# Reshaping a nanobody against a cytidylyltransferase

The target is 2-C-methyl-D-erythritol 4-phosphate cytidylyltransferase from the Bacteroidota/Chlorobiota group. The site spans helices, strands and loops with exposed backbone.

Target sequence: MAVLIPAAGGGRRLGGRPKQFRALGEHPVLVQVLLSFERHPAVGHAVVAAPESRVTDVTDRLQAEGLSVLTAVVGGGADRQSSVQHALRAVPDPVNTVLVHDAARPFVAAAQVQAVVQAVRTGGAASLVVPVADTLRRGDADRLGETVSRDGLYRMQTPQGFRREWLEHAHRRASAEDLAATDDVALVQHLDHDVAPVPGSRRNFKITTPDDWALAQALWPTWRDAPERFDLSSSASS

Starting nanobody: DVQLQESGGGLVQAGGSLRLSCAASGSTGRIFTMGWWRQAPGKEREFVARILTTGNTFLADSVKGRFTISIDSAENTLALQMNRLKPEDTAVYYCFAIKNRNYWGQGTQVTVSS

The predicted pose of the binder on its target:
């Protein structure tokens, strides 16, 4: 399989850098994410979409890590959706299945990646999900409204996995219809393909805020040496 | 807008060597990766080797230690030096390049006799 890492987003800058380039332990967050796939036996290729102005910079930094799965660094687009589309074009043609994974999700377990891989092989598309834990309520800037039932609701995570032909078709359709979505599941569902839910973990959060960064720094010493990080056989639970 | 042409295939006895070449022409600026894939009869294409823009090389485990990939940037020519060839290396070898998309050559036959 190939993993696509959209990393072109500006996001909130932390310490003068976009969050995916800031250090978590011994490496930038982006490198920590790539190491999870470097060590996964199902992943033979990685394609990173970086900001167009940073492609050379990111290429040099990632090549210095000696990652055997690194296949290309491409310029991203104006948004995550177009960055995934750009990365998808750089996947070697014989590769028939792809994962899409957020550059700011370093805490993905090897067994969860494997579960997505297996679900893609069975049904063509799958995504990590977690149930909604908090009460959901409608509202606007001035007042809270009614409670929304959590039954059957999921928070979406990555990796999200697809048959390559489905994801390519979904992005072509989205471009033709000027359709914008926040993830690739929605684009593939627009083609009437079913997407299997795969249990994720609250640990697999996306680093988006300064509070998320503080949590990531606090979690890292425990995660660095956790069996779940790289070991398929210690997959136990989530 | 990238054109790739392989050469150097042929018949060789087991234990022998061949050197494949791939000439790139057209809009060759900003190529990030060049490399080789192969396809044996009745099998899917498999990755053989790639070389990145900084010269970093990666080889499949099945050919590591026997094959060497290199590029002559002055001539835009990719090479695959194949040593200690085995019958299992018999395949059509395809040059590939990645820019913003894939580009492929037509392939060259390598046949290793026992």
């Amino acid at each position: 399989m190939a993993v696509l890492i959209p990393a072109a987003g500006g996001g909130r800058r932390l310490g003068g850098r976009p969050k995916q380039f800031r250090a978590l332990g011994e490496h930038p967050v982006l490198v920590q994410v790539l190491l999870s796939f470097e060590r996964h036996p199902a992943v033979g290729h990685a394609v990173v979409a970086a900001p167009e102005s940073r492609v050379t910079d990111v290429t040099d930094r990632l090549q210095a890590e000696g990652l055997s799965v690194l296949t290309a660094v491409v310029g991203g687009g104006a948004d995550r959706q177009s960055s995934v589309q750009h990365a998808l074009r750089a996947v070697p043609d014989p590769v028939n299945t792809v994962l899409v994974h957020d550059a700011a999700r370093p805490f993905v377990a090897a067994a969860q990646v494997q579960a997505v891989v297996q679900a893609v092989r069975t049904g063509g598309a799958a995504s990590l999900v977690v149930p909604v834990a908090d009460t959901l309520r409608r509202g606007d800037a001035d007042r809270l409204g009614e409670t929304v039932s959590r039954d059957g609701l999921y928070r979406m995570q990555t990796p999200q996995g697809f048959r390559r032909e489905w994801l390519e078709h979904a992005h072509r359709r989205a471009s033709a219809e000027d359709l914008a979505a926040t993830d690739d599941v929605a684009l593939v569902q627009h083609l009437d393909h079913d997407v299997a839910p795969v249990p994720g973990s609250r640990r697999n959060f996306k680093i988006t805020t300064p509070d998320d960064w503080a949590l990531a720094q606090a979690l890292w010493p425990t995660w660095r040496d956790a069996p779940e990080r790289f070991d398929l056989s210690s997959s136990a639970s989530s | 807008d990238v054109q790739l042409q392989e050469s150097g295939g042929g018949l060789v006895q087991a234990g022998g060597s061949l050197r494949l070449s791939c000439a790139a022409s057209g809009s060759t600026g900003r190529i990030f990766t060049m490399g080789w894939w192969r396809q044996a009869p009745g099998k899917e294409r498999e990755f053989v080797a790639r070389i990145l823009t900084t010269g970093n090389t990666f080889l499949a485990d099945s050919v590591k230690g026997r094959f060497t990939i290199s590029i002559d940037s002055a001539e835009n020519t990719l090479a695959l030096q194949m040593n200690r060839l085995k019958p299992e290396d018999t395949a059509v070898y395809y040059c590939f390049a990645i820019k913003n998309r894939n580009y492929w050559g037509q392939g060259t036959q390598v046949t290793v006799s026992s």

Numbering is sequential along each chain. All structures and binding outcomes here are predicted, not measured. Each candidate is compared with the reference, the best design so far.

## Serine in place of Thr54, aspartate in place of Asn100

In the binder, Thr54 of CDR2 hydrogen-bonds to target Gln63, while Asn100 of CDR3 grazes target Arg89 and Ala90. What do serine and aspartate do here?

The pair is predicted to be advantageous and becomes the reference. Serine keeps the bonds, and aspartate remains peripheral. Its charge may suit target Arg89, but neither replacement is tested alone.

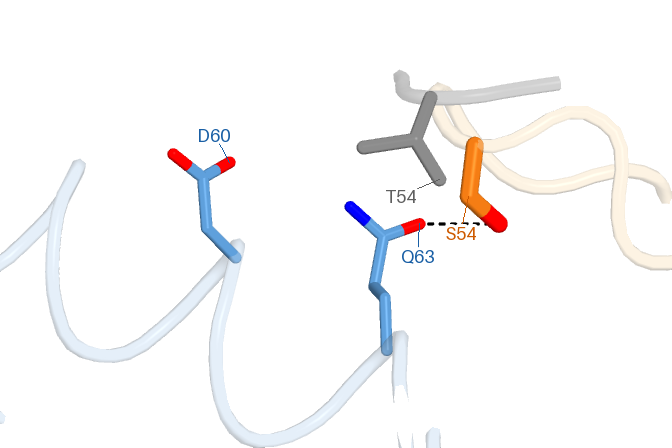
Serine (orange) in place of Thr54 (gray), with target Asp60 and Gln63 (blue). The close-ups each come from a single predicted structure, whose polar contacts are dashed; the text counts only contacts that most of the models share.

## Arginine in place of Phe58

The binder's Phe58, in CDR2, lies against the target loop Gly66–Ser68. How does arginine compare?

It is predicted to be advantageous and is carried forward. Arginine hydrogen-bonds to the backbone of target Gly44 and Ser68, which a phenyl ring cannot do, so a long donor probably suits these loops.

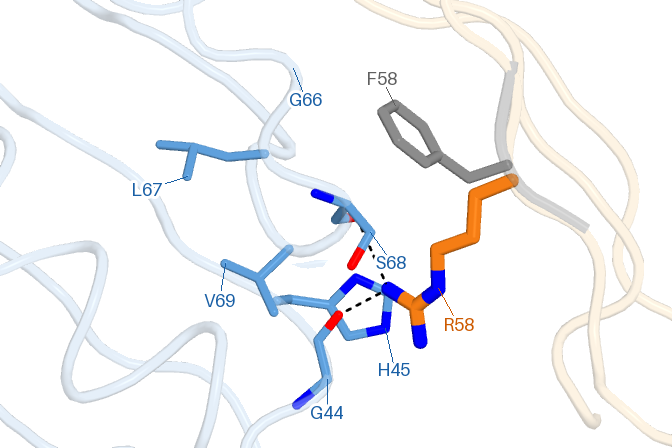
Arginine in place of Phe58, beside target Gly44 and Ser68.

## Leucine in place of Phe32

In CDR1, Phe32 rests on target Thr59, Gln63 and Leu70–Val73. What happens with leucine?

The replacement is predicted to be tolerated, leaving the reference unchanged. Leucine reaches much of the same patch, suggesting that aromaticity is dispensable.

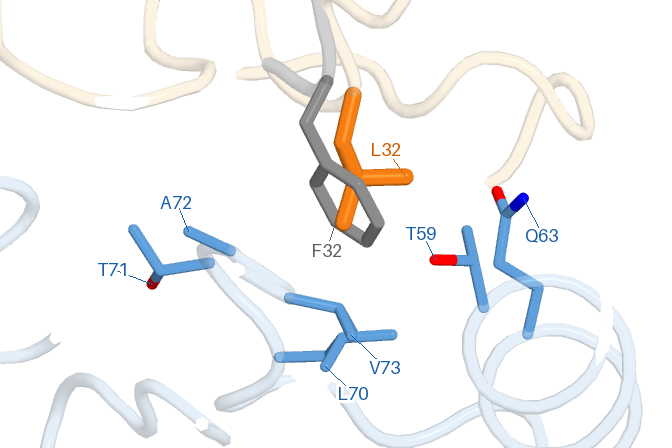
Leucine in place of Phe32, near target Thr59, Leu70 and Ala72.

## Glutamine in place of Leu52, serine in place of Asn102

Binder Leu52 touches target Gln63, while CDR3's Asn102 hydrogen-bonds to the backbone of target Arg89, Val91 and Asp93. How do glutamine and serine fare?

Together they are predicted to be damaging. Glutamine bonds to the backbone of target Leu67 and Leu70, but serine bonds only to Asp93. The lost asparagine network may outweigh the gain.

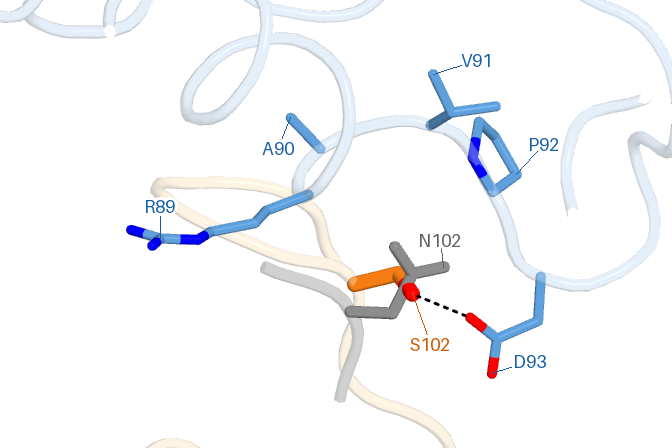
Serine in place of Asn102, beside target Arg89–Asp93.

## Lysine in place of Ser54, glutamate in place of Arg58

Binder Ser54 bonds to target Gln63, and binder Arg58 to loop backbone. What if one gains a charge and the other's is reversed?

This candidate is predicted to be damaging. Lysine forms a salt bridge with target Asp60, while glutamate merely touches target Ser68. Both positions lose their earlier hydrogen bonds, a plausible cost.

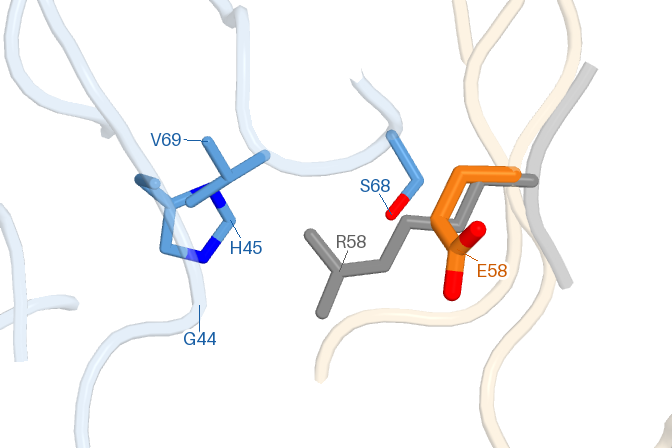
Glutamate in place of Arg58, near target Gly44 and Ser68.

## Aspartate in place of Thr53, valine in place of Asp100

Binder Thr53 bonds to target Gln63, and binder Asp100 skims the target helix around Arg89. Does moving the negative charge matter?

The move is predicted to be damaging. Both positions keep their partners, so their direct contacts do not explain the result.

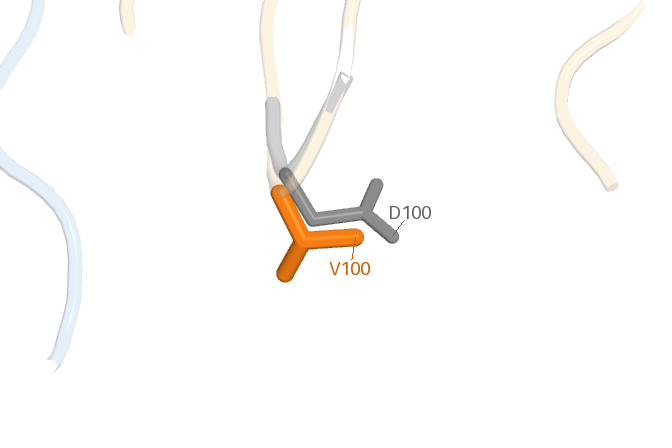
Valine in place of Asp100, with no target residue close enough to draw.

## Serine in place of Asn102

Binder Asn102 both bonds to target backbone and nestles against target Pro92 and Asp93. What does serine do alone?

It is predicted to be severely damaging. Serine bonds to target Asp93 and, through its backbone, to Arg89, but seems too short for asparagine's network. By inference, glutamine at binder position 52 cushions this loss in the earlier pairing.

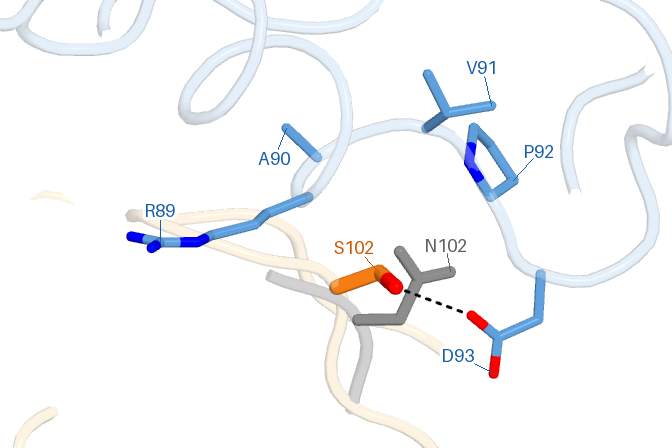
Serine in place of Asn102, with target Arg89, Val91 and Asp93.

## Tyrosine in place of Phe32

Binder Phe32 contacts both the target's Gln63 helix and its Ala72 strand. What difference does a hydroxyl make?

Tyrosine is predicted to be damaging. The ring shifts to target Val55, Val73 and Val74, perhaps because the original patch cannot accommodate the hydroxyl.

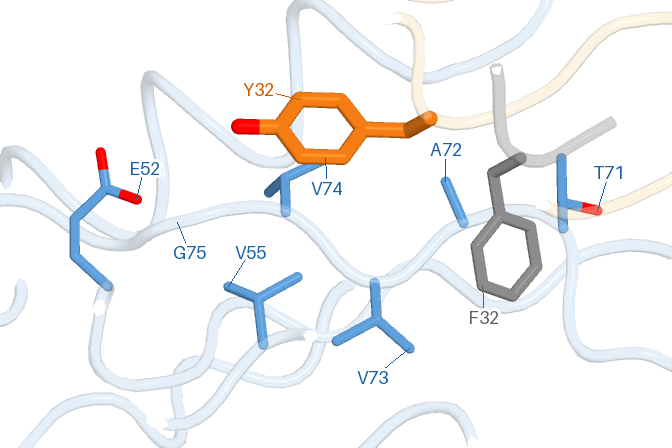
Tyrosine in place of Phe32, near target Val55, Val73 and Val74.

## Isoleucine in place of Leu52, phenylalanine in place of Arg58, valine in place of Ile98

These binder residues meet, respectively, target Gln63, the Gly44 and Ser68 backbone, and Ala90 and Pro92. How does an all-hydrophobic trio compare?

The combination is predicted to be damaging. Isoleucine makes only glancing contact, phenylalanine lacks the backbone bonds, and valine loses target Pro92. Any of these could contribute.

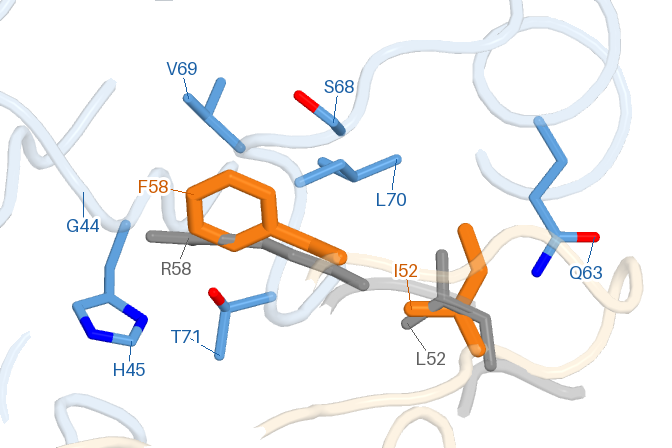
Phenylalanine in place of Arg58 and isoleucine in place of Leu52, near target Gln63, Ser68 and Leu70.

## Tryptophan in place of Phe32, valine in place of Leu52

Binder Phe32 and Leu52 both lean on target Gln63. What if the first grows and the second shrinks?

The effect is predicted to be strongly damaging. Valine still reaches Gln63, but tryptophan retains only target Thr59, suggesting an oversized ring, though valine may share the blame.

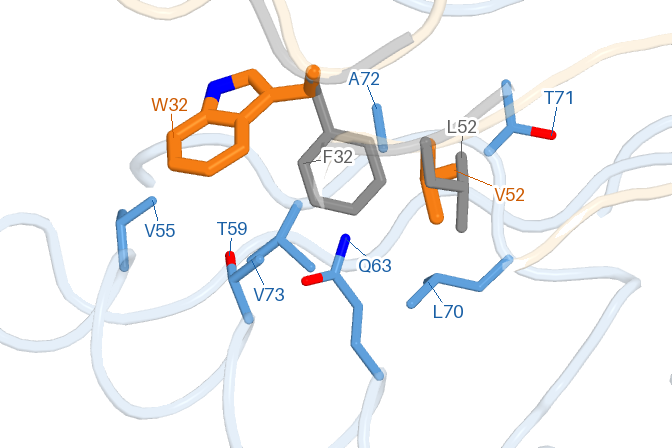
Tryptophan in place of Phe32 and valine in place of Leu52, near target Thr59 and Gln63.

## Asparagine in place of Leu52, leucine in place of Thr53

Binder Leu52 touches target Gln63, and its neighbour Thr53 bonds to it. What follows when polar and nonpolar trade places?

The exchange is predicted to be tolerated, and the reference stands. Asparagine bonds to target Leu67's backbone while leucine rests against Gln63, so one bond may offset another.

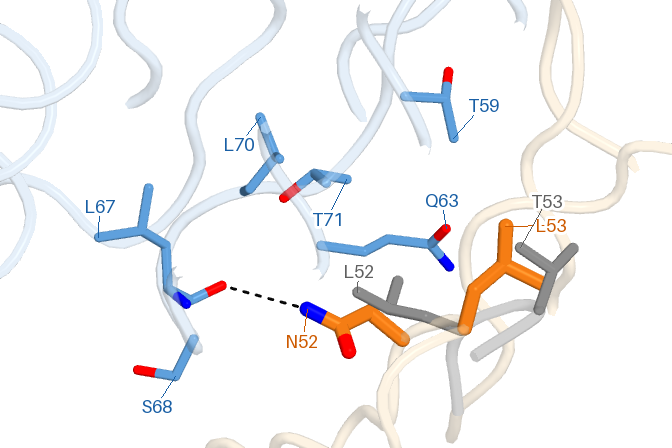
Asparagine in place of Leu52 and leucine in place of Thr53, near target Gln63 and Leu67.

## Glutamine in place of Leu52, valine in place of Asn56, proline in place of Thr57

Within CDR2, Leu52 touches target Gln63, Asn56 bonds to that residue's backbone, and Thr57 has no lasting contact. What comes of replacing all three?

Predicted to be advantageous, this candidate becomes the reference. Glutamine bonds to the backbone of target Leu67 and Leu70, valine covers target Gly66 and Ser68, and proline brushes Ser68. Closer engagement of this loop probably helps, though the credit cannot be divided.

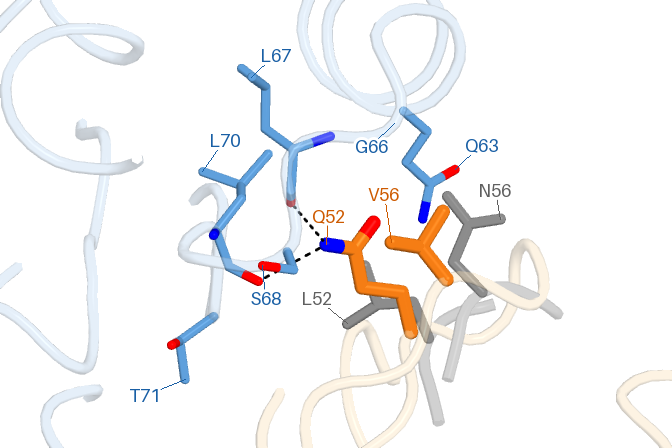
Glutamine in place of Leu52 and valine in place of Asn56, beside target Gly66–Ser68 and Leu70.

## Serine in place of Pro57, tyrosine in place of Asp100, aspartate in place of Asn102

Binder Pro57 and Asp100 hardly reach the target, whereas Asn102 bonds to its backbone. How does this set fare?

It is predicted to be severely damaging, and no reliable binding arrangement emerges. Aspartate's side chain cannot donate asparagine's hydrogen bonds, one possible cause.

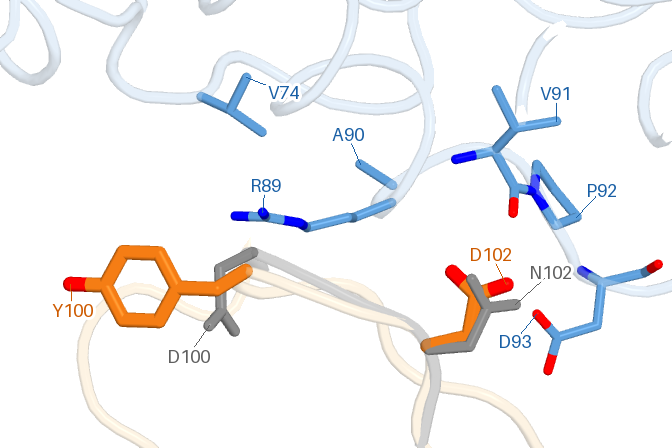
Aspartate in place of Asn102 and tyrosine in place of Asp100, laid onto the reference pose near target Arg89–Asp93.

## Alanine in place of Ser54, tryptophan in place of Ile98, aspartate in place of Asn102

Binder Ser54 now simply touches target Gln63, while binder Ile98 and Asn102 meet the target's Arg89–Asp93 stretch. What does aspartate do in this company?

This too is predicted to be heavily damaging, with no trustworthy pose to inspect. The shared aspartate is suspect, but tryptophan's bulk could also matter.

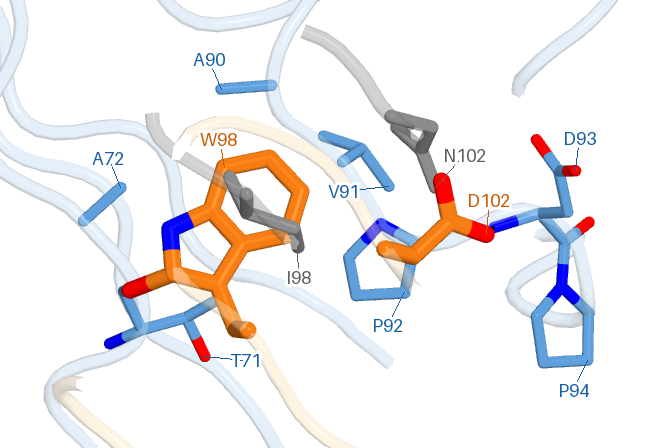
Aspartate in place of Asn102 and tryptophan in place of Ile98, with target Ala90–Pro94.

## Isoleucine in place of Gln52, aspartate in place of Ser54, valine in place of Ile98

Binder Gln52 bonds to target backbone, Ser54 touches target Gln63, and Ile98 meets target Ala90 and Pro92. Where do these replacements lead?

They are predicted to be strongly damaging. Isoleucine contacts target Gln63 and Leu70 without hydrogen bonds, aspartate finds no stable partner, and valine misses Pro92. The losses probably add up.

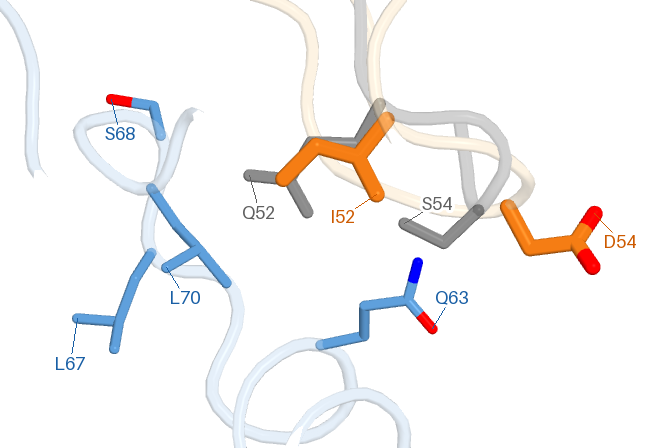
Isoleucine in place of Gln52 and aspartate in place of Ser54, near target Gln63, Leu67 and Leu70.

## What this target wants

The best design carries Gln52, Ser54, Val56, Pro57, Arg58 and Asp100, together predicted to be highly advantageous over the start.

Final sequence: DVQLQESGGGLVQAGGSLRLSCAASGSTGRIFTMGWWRQAPGKEREFVARIQTSGVPRLADSVKGRFTISIDSAENTLALQMNRLKPEDTAVYYCFAIKDRNYWGQGTQVTVSS

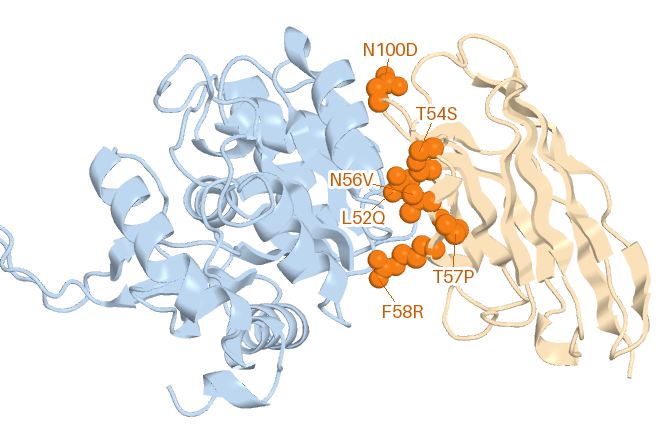
The final complex, with target pale blue, binder pale orange and changed side chains as orange spheres.

The predictions favor hydrogen-bond donors that reach the target's exposed backbone: binder Asn102, Arg50, Arg58 and probably Gln52. In the final model, Arg58 also forms a salt bridge with target Glu38.

Around these, they favor hydrophobic packing: phenylalanine or leucine at binder position 32, binder Val56 and Ile98 against the target loops, and framework Trp37 and Trp104, never varied, against target Pro94.

They disfavor serine at binder position 102 and tyrosine at 32. Aspartate at 102, tryptophan at 32, glutamate at 58 and resizing Ile98 also look unfavorable, though these appear only alongside other replacements.